# Mutating a minibinder against a Weissella DUF1492 protein

The target is a DUF1492 domain-containing protein from Weissella, possibly just one domain of it: MEEFDKETLNRAKKYLADDYQRMQQKAALYKVLPAAVSFDGDGIRSGSIDNKMDERFADYVASKTFVEAIDLVFEAMTNDARRHKDILIDVYQKHLQDWQVMERVDQSKSSYYRNKKSALVEFMDLYRPIKTFED

The starting binder has 78 residues: SEAEAELLQLAAKARGIASIAREAKAGKIKLTPSQKQKLLRRVESMMEKQKEVFERSGLTSPELQALFKEINEILRNL

In silico complex, binder last:
């Protein structure tokens, strides 16, 4: 029981602290770095280059859909006295530090970390059905 | 329910494509004709899946329908 909850927490943190951040960055970089255009001037064309352009676009689409899936989970989260939705949005979308979020949600340190853990569990419960999406 | 999860899956995909279409309309990215067609084919496939979900469950998503309409309007006018 305890170890199932720990694995769930670790997966949620990976999705929110790592993957969500990375996918937002990939989507932003695609717009800034149409790098093939910036470096294209030597006239070298190959199947390797065409494959990389196709891969970049596919990555861009995947990045956008991943971010939107996470945002949909945030929209669906409950926001009762434990403030699950507000905590996760403030931490992972607004990038606020825990002490800042504690003040914003008016919670003690112990209550805050307990509620953050339960928020991560709720996140996984909602996200699991959406995850099959990638298939 | 399973049908609701399927509609949420479609909504996330549609929102992602709509975001891409909006960026292209704003001139922030450029879509090749091939990329445009790939996105339009994906939207068509998603519309068929929504129809299947409706036939099976009676559930619809007005948000999803609006997203499909917006995507088509943007991509056809690029």

The site is mostly helical. The binder's first helix lies along the target from Tyr60 to Glu75 and also reaches target Pro129 and Ile130. The binder's loop meets target Tyr30 and Lys31, and joins the second helix around target Phe57.

Every structure and binding outcome here is computed, not measured. Each mutant is made from the incumbent, the best design so far.

## Gln35 to Met and Arg56 to Lys

For this double mutant, we'd expect weaker binding than the starting design's. In the second helix, Met35 rests on target Phe57 as glutamine does, while position 56 has no steady contact with either side chain. The contacts don't explain the loss.

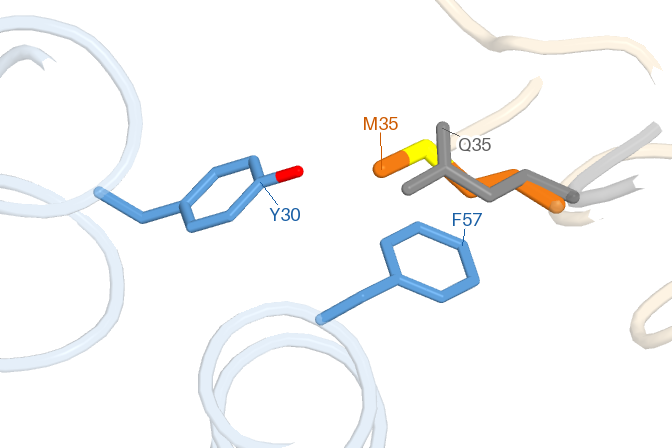
Gln35 to Met beside target Tyr30 and Phe57, with the old side chain gray, the new orange and target residues blue. In every panel, a dashed line is a polar contact in that particular model; a bond that most other predictions lack is treated as absent in the text.

## Leu39 to Ile

It would seem that Leu39 to Ile lowers predicted affinity. Both isomers meet target Phe57 from the second helix, but isoleucine branches nearer the backbone and may suit the helix less well.

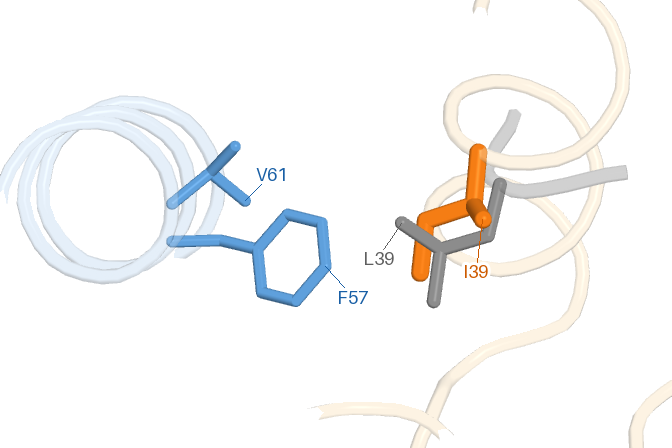
Leu39 to Ile beside target Phe57 and Val61.

## Ala12 to Leu

Honestly, Ala12 to Leu looks like a big step backward in the prediction. This first-helix position keeps target Ala69 and adds Leu72 and Ile130, but binder Arg15 loses target Glu68 and its salt bridge to Glu75. The extra hydrophobic contact may not pay for disturbing that neighbour.

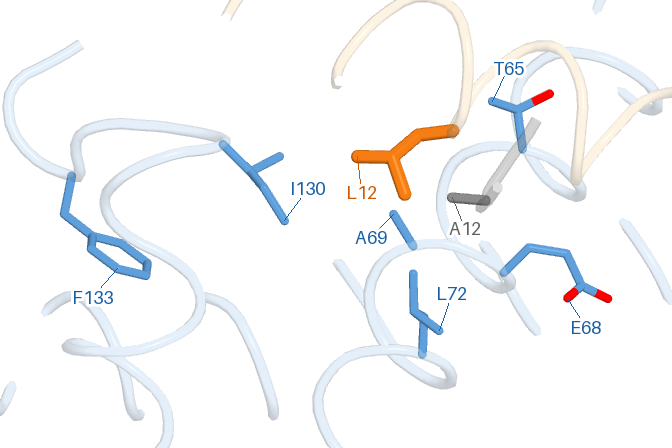
Ala12 to Leu among target Glu68, Ala69, Leu72 and Ile130.

## Ser19 to Met

With Ser19 to Met, we'd expect much weaker binding than the incumbent's. Both residues lie against target Lys64 from the first helix, but only serine hydrogen-bonds to it, so the small hydroxyl probably matters.

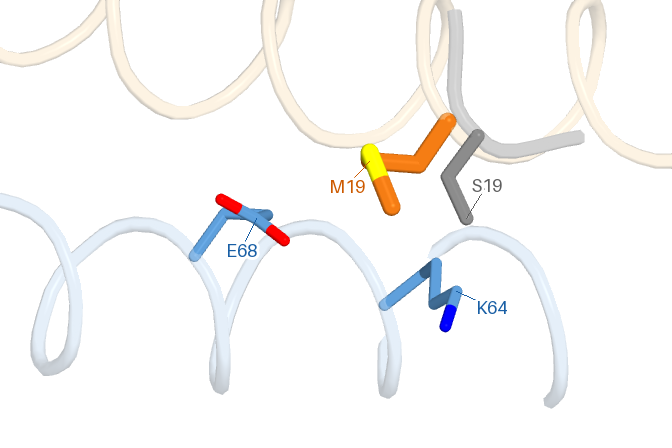
Ser19 to Met beside target Lys64 and Glu68.

## Leu31 to Pro

Leu31 to Pro appears to leave modelled affinity lower. Leucine reaches from the loop onto target Phe57, which proline only grazes. Binder Ile20 picks up that ring, apparently without compensating, and binder Arg15 loses target Leu72.

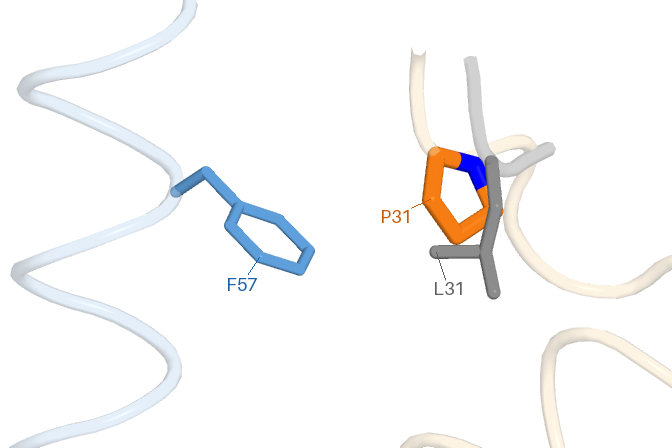
Leu31 to Pro beside target Phe57.

## Glu23 to Phe and Lys28 to Gly

This pair looks like a large predicted setback. In the incumbent, first-helix Glu23 forms a salt bridge with target Lys31, which loop residue Lys28 merely brushes. Losing the charge pair or loosening the loop could hurt, but the mutant cannot be placed reliably on the target.

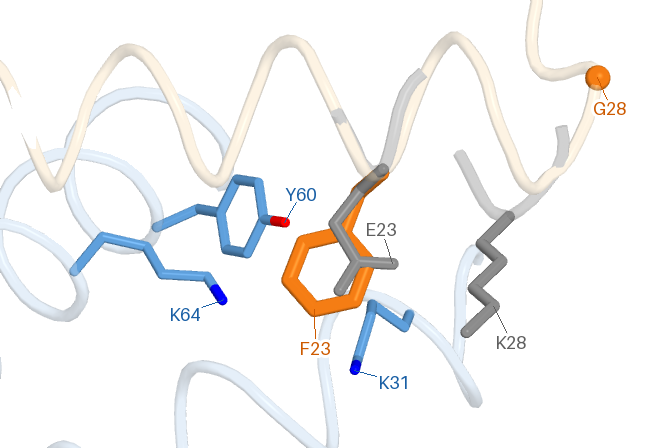
Glu23 to Phe and Lys28 to Gly, laid onto the earlier design's pose, with target Lys31, Tyr60 and Lys64.

## Ala12 to His and Lys13 to Phe

Here we'd expect binding far weaker than the incumbent's. Beforehand, Ala12 sits on target Ala69 and Lys13 hardly reaches target Thr65. With both rings added to the first helix, the binding geometry is too uncertain to tell which is responsible.

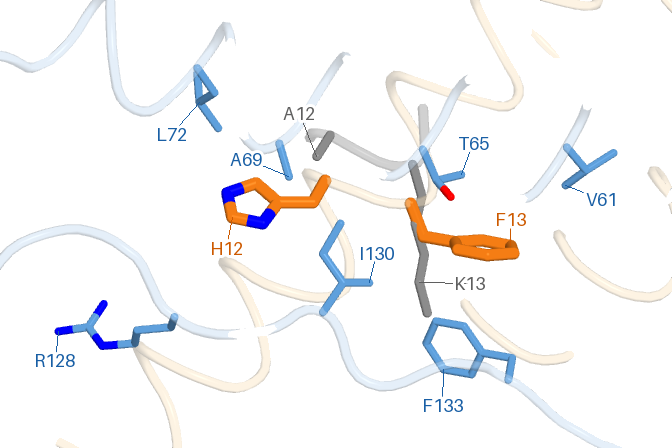
Ala12 to His and Lys13 to Phe near target Thr65, Ala69, Leu72 and Ile130.

## Ile20 to His

Ile20 to His seems to cut predicted affinity sharply. Isoleucine nestles among target Tyr60, Val61 and Lys64, whereas the mutant has no dependable docking position. A polar ring is probably a poor match for this largely hydrophobic patch.

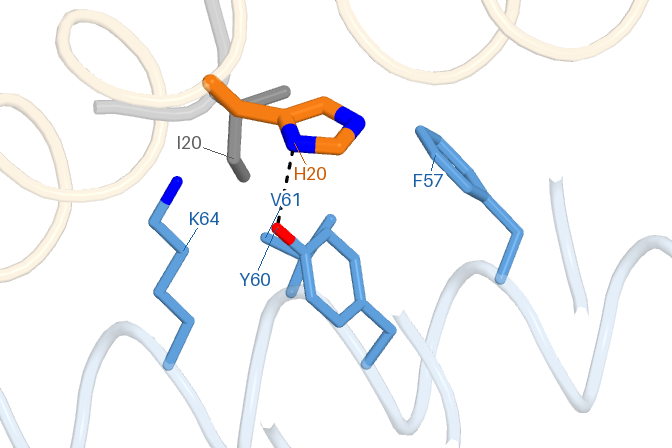
Ile20 to His among target Phe57, Tyr60, Val61 and Lys64.

## Gly16 to Ala

Gly16 to Ala looks like an improvement in the model. Glycine only skims target Lys64, Thr65 and Glu68; alanine settles against the first two, and binder Ala12 gains target Glu68. The methyl plausibly fills a small gap while steadying the first helix. This mutant becomes the incumbent.

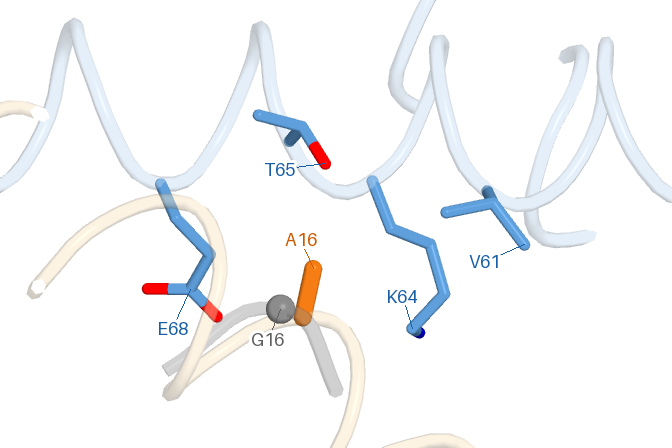
Gly16 to Ala beside target Lys64, Thr65 and Glu68.

## Ala12 to Phe

For Ala12 to Phe, we'd expect weaker binding than the new incumbent's. The ring keeps target Glu68 and Ala69 and adds Thr65 and Ile130, while binder Gln9 loses Ile130. As with leucine, added hydrophobic bulk seems to come at a neighbour's expense.

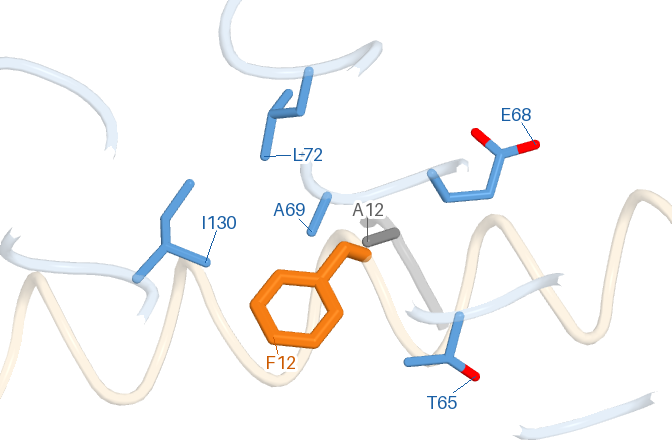
Ala12 to Phe among target Thr65, Glu68, Ala69 and Ile130.

## Arg15 to Gln and Ile20 to Val

Together, these would seem to lower computed affinity. Gln15 keeps target Glu68 but gives up Leu72 and the Glu75 salt bridge, a plausible cost of removing the charge. Val20 trades target Val61 for Phe57. Elsewhere in the binder, Lys13 gains target Thr65, Gln9 loses target Ile130, and Glu23 loses a salt bridge to target Lys64.

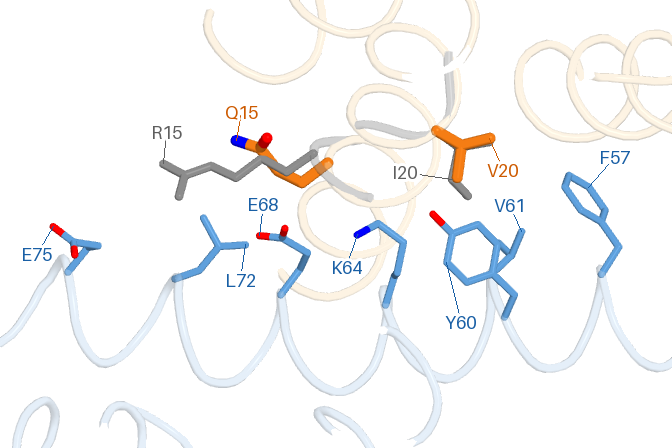
Arg15 to Gln and Ile20 to Val with target Phe57, Val61, Glu68, Leu72 and Glu75.

## Ala11 to Leu and Ile20 to Val

This combination looks like a predicted step forward. Val20 again swaps target Val61 for Phe57, keeping Tyr60 and Lys64. Leu11 meets target Leu72 as alanine does, perhaps burying more surface. Neither mutation is tested alone, but valine's presence here points to Gln15 as the previous mutant's likelier problem. Both mutations join the incumbent.

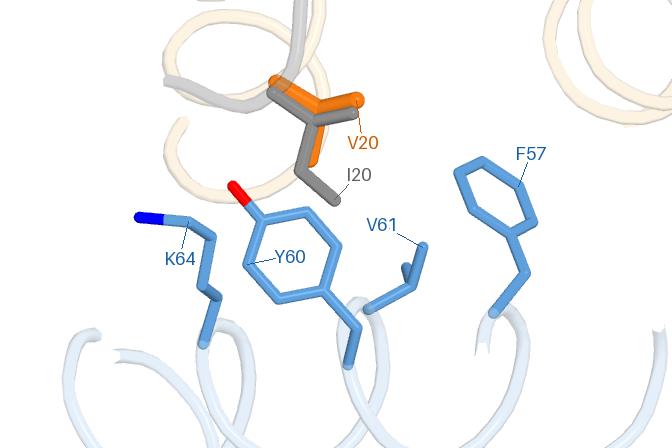
Ile20 to Val among target Phe57, Tyr60, Val61 and Lys64.

## Gln9 to Ala and Lys13 to Asn

For this pair, we'd expect binding on par with the incumbent's. Shortening residue 9 nearly removes its contact with target Ile130 and Phe133, while Asn13 engages target Thr65 more than lysine does. The effects may cancel or simply be small, and neither mutation is kept.

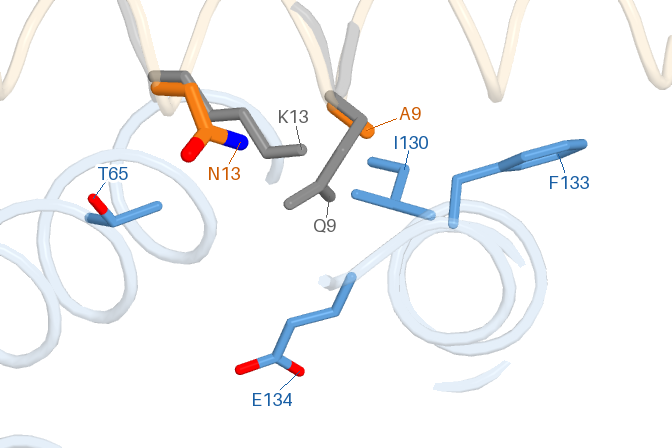
Gln9 to Ala and Lys13 to Asn near target Thr65, Ile130 and Phe133.

## Leu8 to Met and Val20 to Leu

These mutations appear to leave predicted affinity lower. Met8 keeps target Ile130 and adds Leu72, while Leu20 exchanges target Lys64 for Val61. Lys64 also loses its packing with binder Ser19 and its salt bridge to Glu23, and binder Ile29 leaves target Lys31. Loosening around these lysines may be the cost.

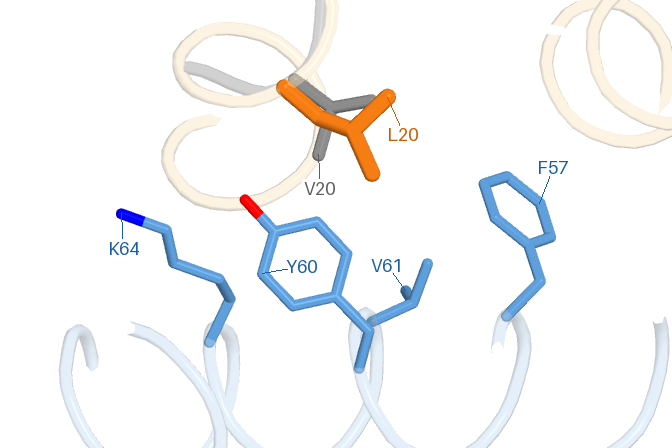
Val20 to Leu among target Phe57, Tyr60, Val61 and Lys64.

## Glu6 to Arg

Honestly, Glu6 to Arg looks like a wash in the model. Neither side chain holds a lasting target contact from this spot early in the first helix, which probably explains the indifference to charge. Glu6 stays.

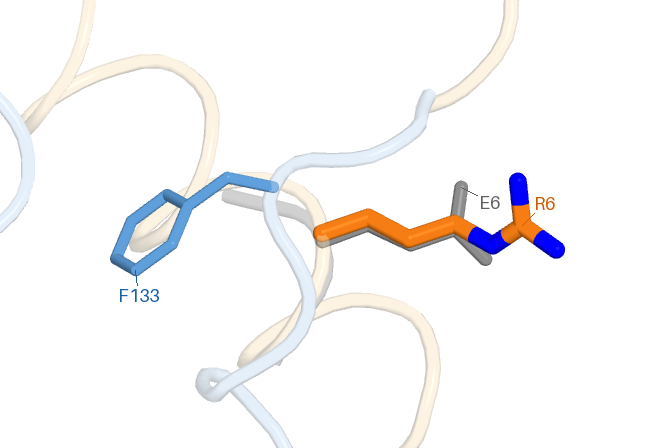
Glu6 to Arg with target Phe133.

## Glu6 to Val and Glu23 to Ser

We'd expect this mutant to bind more weakly than the incumbent. Position 6 still makes no steady contact, so suspicion falls on 23. Glutamate there forms salt bridges with target Lys31 and Lys64 and a hydrogen bond with Tyr60; serine scarcely reaches Tyr60. A new hydrogen bond from binder Gln9 to the backbone of target Phe133 apparently cannot compensate.

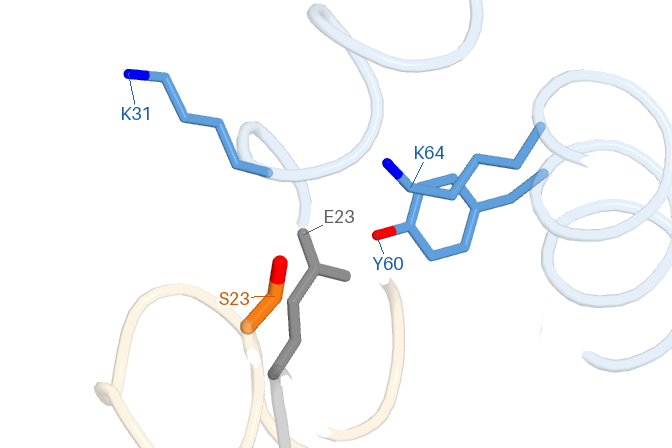
Glu23 to Ser beside target Lys31, Tyr60 and Lys64.

## Ala12 to Tyr and Lys28 to Glu

It would seem that this pair raises predicted affinity. Tyr12 keeps target Glu68 and Ala69, adds Thr65, Leu72 and Ile130, and hydrogen-bonds to the backbone of Ile130 and Thr132. Its hydroxyl may supply an anchor that leucine and phenylalanine lack. In the loop, Glu28 forms a salt bridge with target Lys31, where lysine has no steady contact.

Meanwhile, target Leu72 gains binder Leu8 and loses Leu11 and Arg15. We can't divide the credit between the mutations, and both are carried forward.

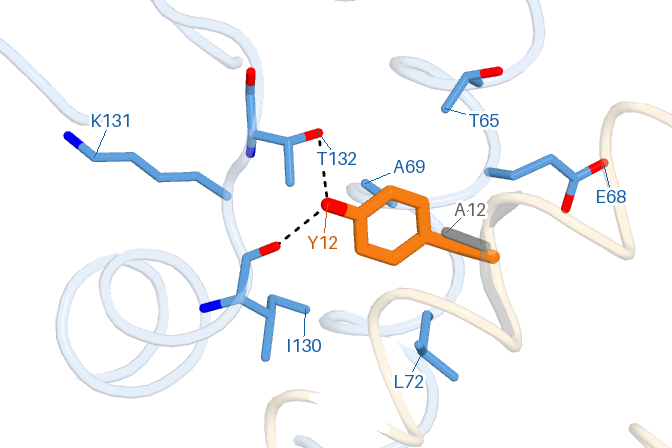
Ala12 to Tyr among target Thr65, Glu68, Ala69, Leu72, Ile130 and Thr132.

## Glu23 to Tyr and Leu31 to Phe

This mutant looks like a long step backward in predicted binding. Tyrosine removes the charge that pairs with target Lys31 and Lys64, and phenylalanine enlarges the loop residue resting on target Phe57. No trustworthy arrangement of the complex emerges, so the new contacts are unknown, though every mutant replacing Glu23 fares worse.

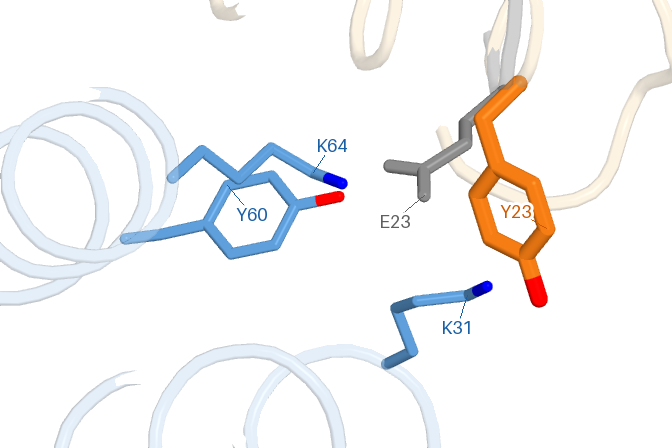
Glu23 to Tyr, laid onto the earlier design's pose, with target Lys31, Tyr60 and Lys64.

## The final design and what the target wants

The best design combines Ala11 to Leu, Ala12 to Tyr, Gly16 to Ala, Ile20 to Val and Lys28 to Glu. Its interface is confidently modelled, and it is predicted to bind far better than the start.

Its sequence is: SEAEAELLQLLYKARAIASVAREAKAGEIKLTPSQKQKLLRRVESMMEKQKEVFERSGLTSPELQALFKEINEILRNL

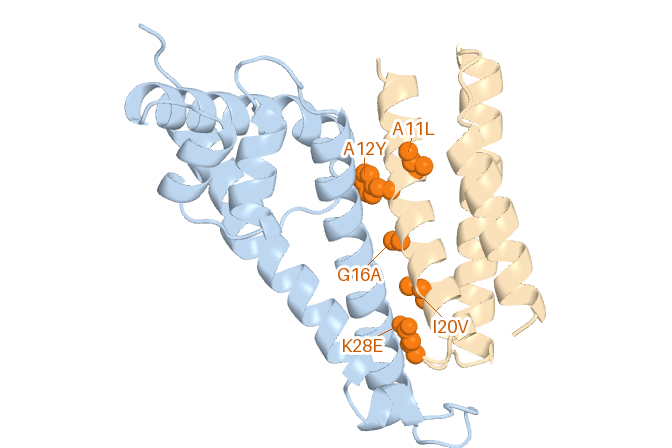
The final complex, with the target pale blue, the binder pale orange and side chains that differ from the start as orange spheres.

The predictions favor a first helix that carries most of the interface with closely fitted side chains: Leu8 against target Leu72 and Ile130, a small Ala16 against target Lys64 and Thr65, and an aliphatic residue at 20, here valine introduced with Leu11. At binder position 12 they favor tyrosine reaching the target backbone, at least alongside Glu28.

Around that core they favor complementary polar groups: binder Arg15 for target Glu75, Ser19 for target Lys64, Glu23 for target Lys31 and Lys64, and Glu28 for target Lys31. Binder Leu31, Gln35 and Leu39 are best left around target Phe57, with binder Lys38 pairing with target Asp54.

They disfavor purely hydrophobic bulk at binder positions 12 and 19, histidine at 20, proline at 31, isoleucine at 39 and, judging from double mutants, removing the charge at 15 or 23.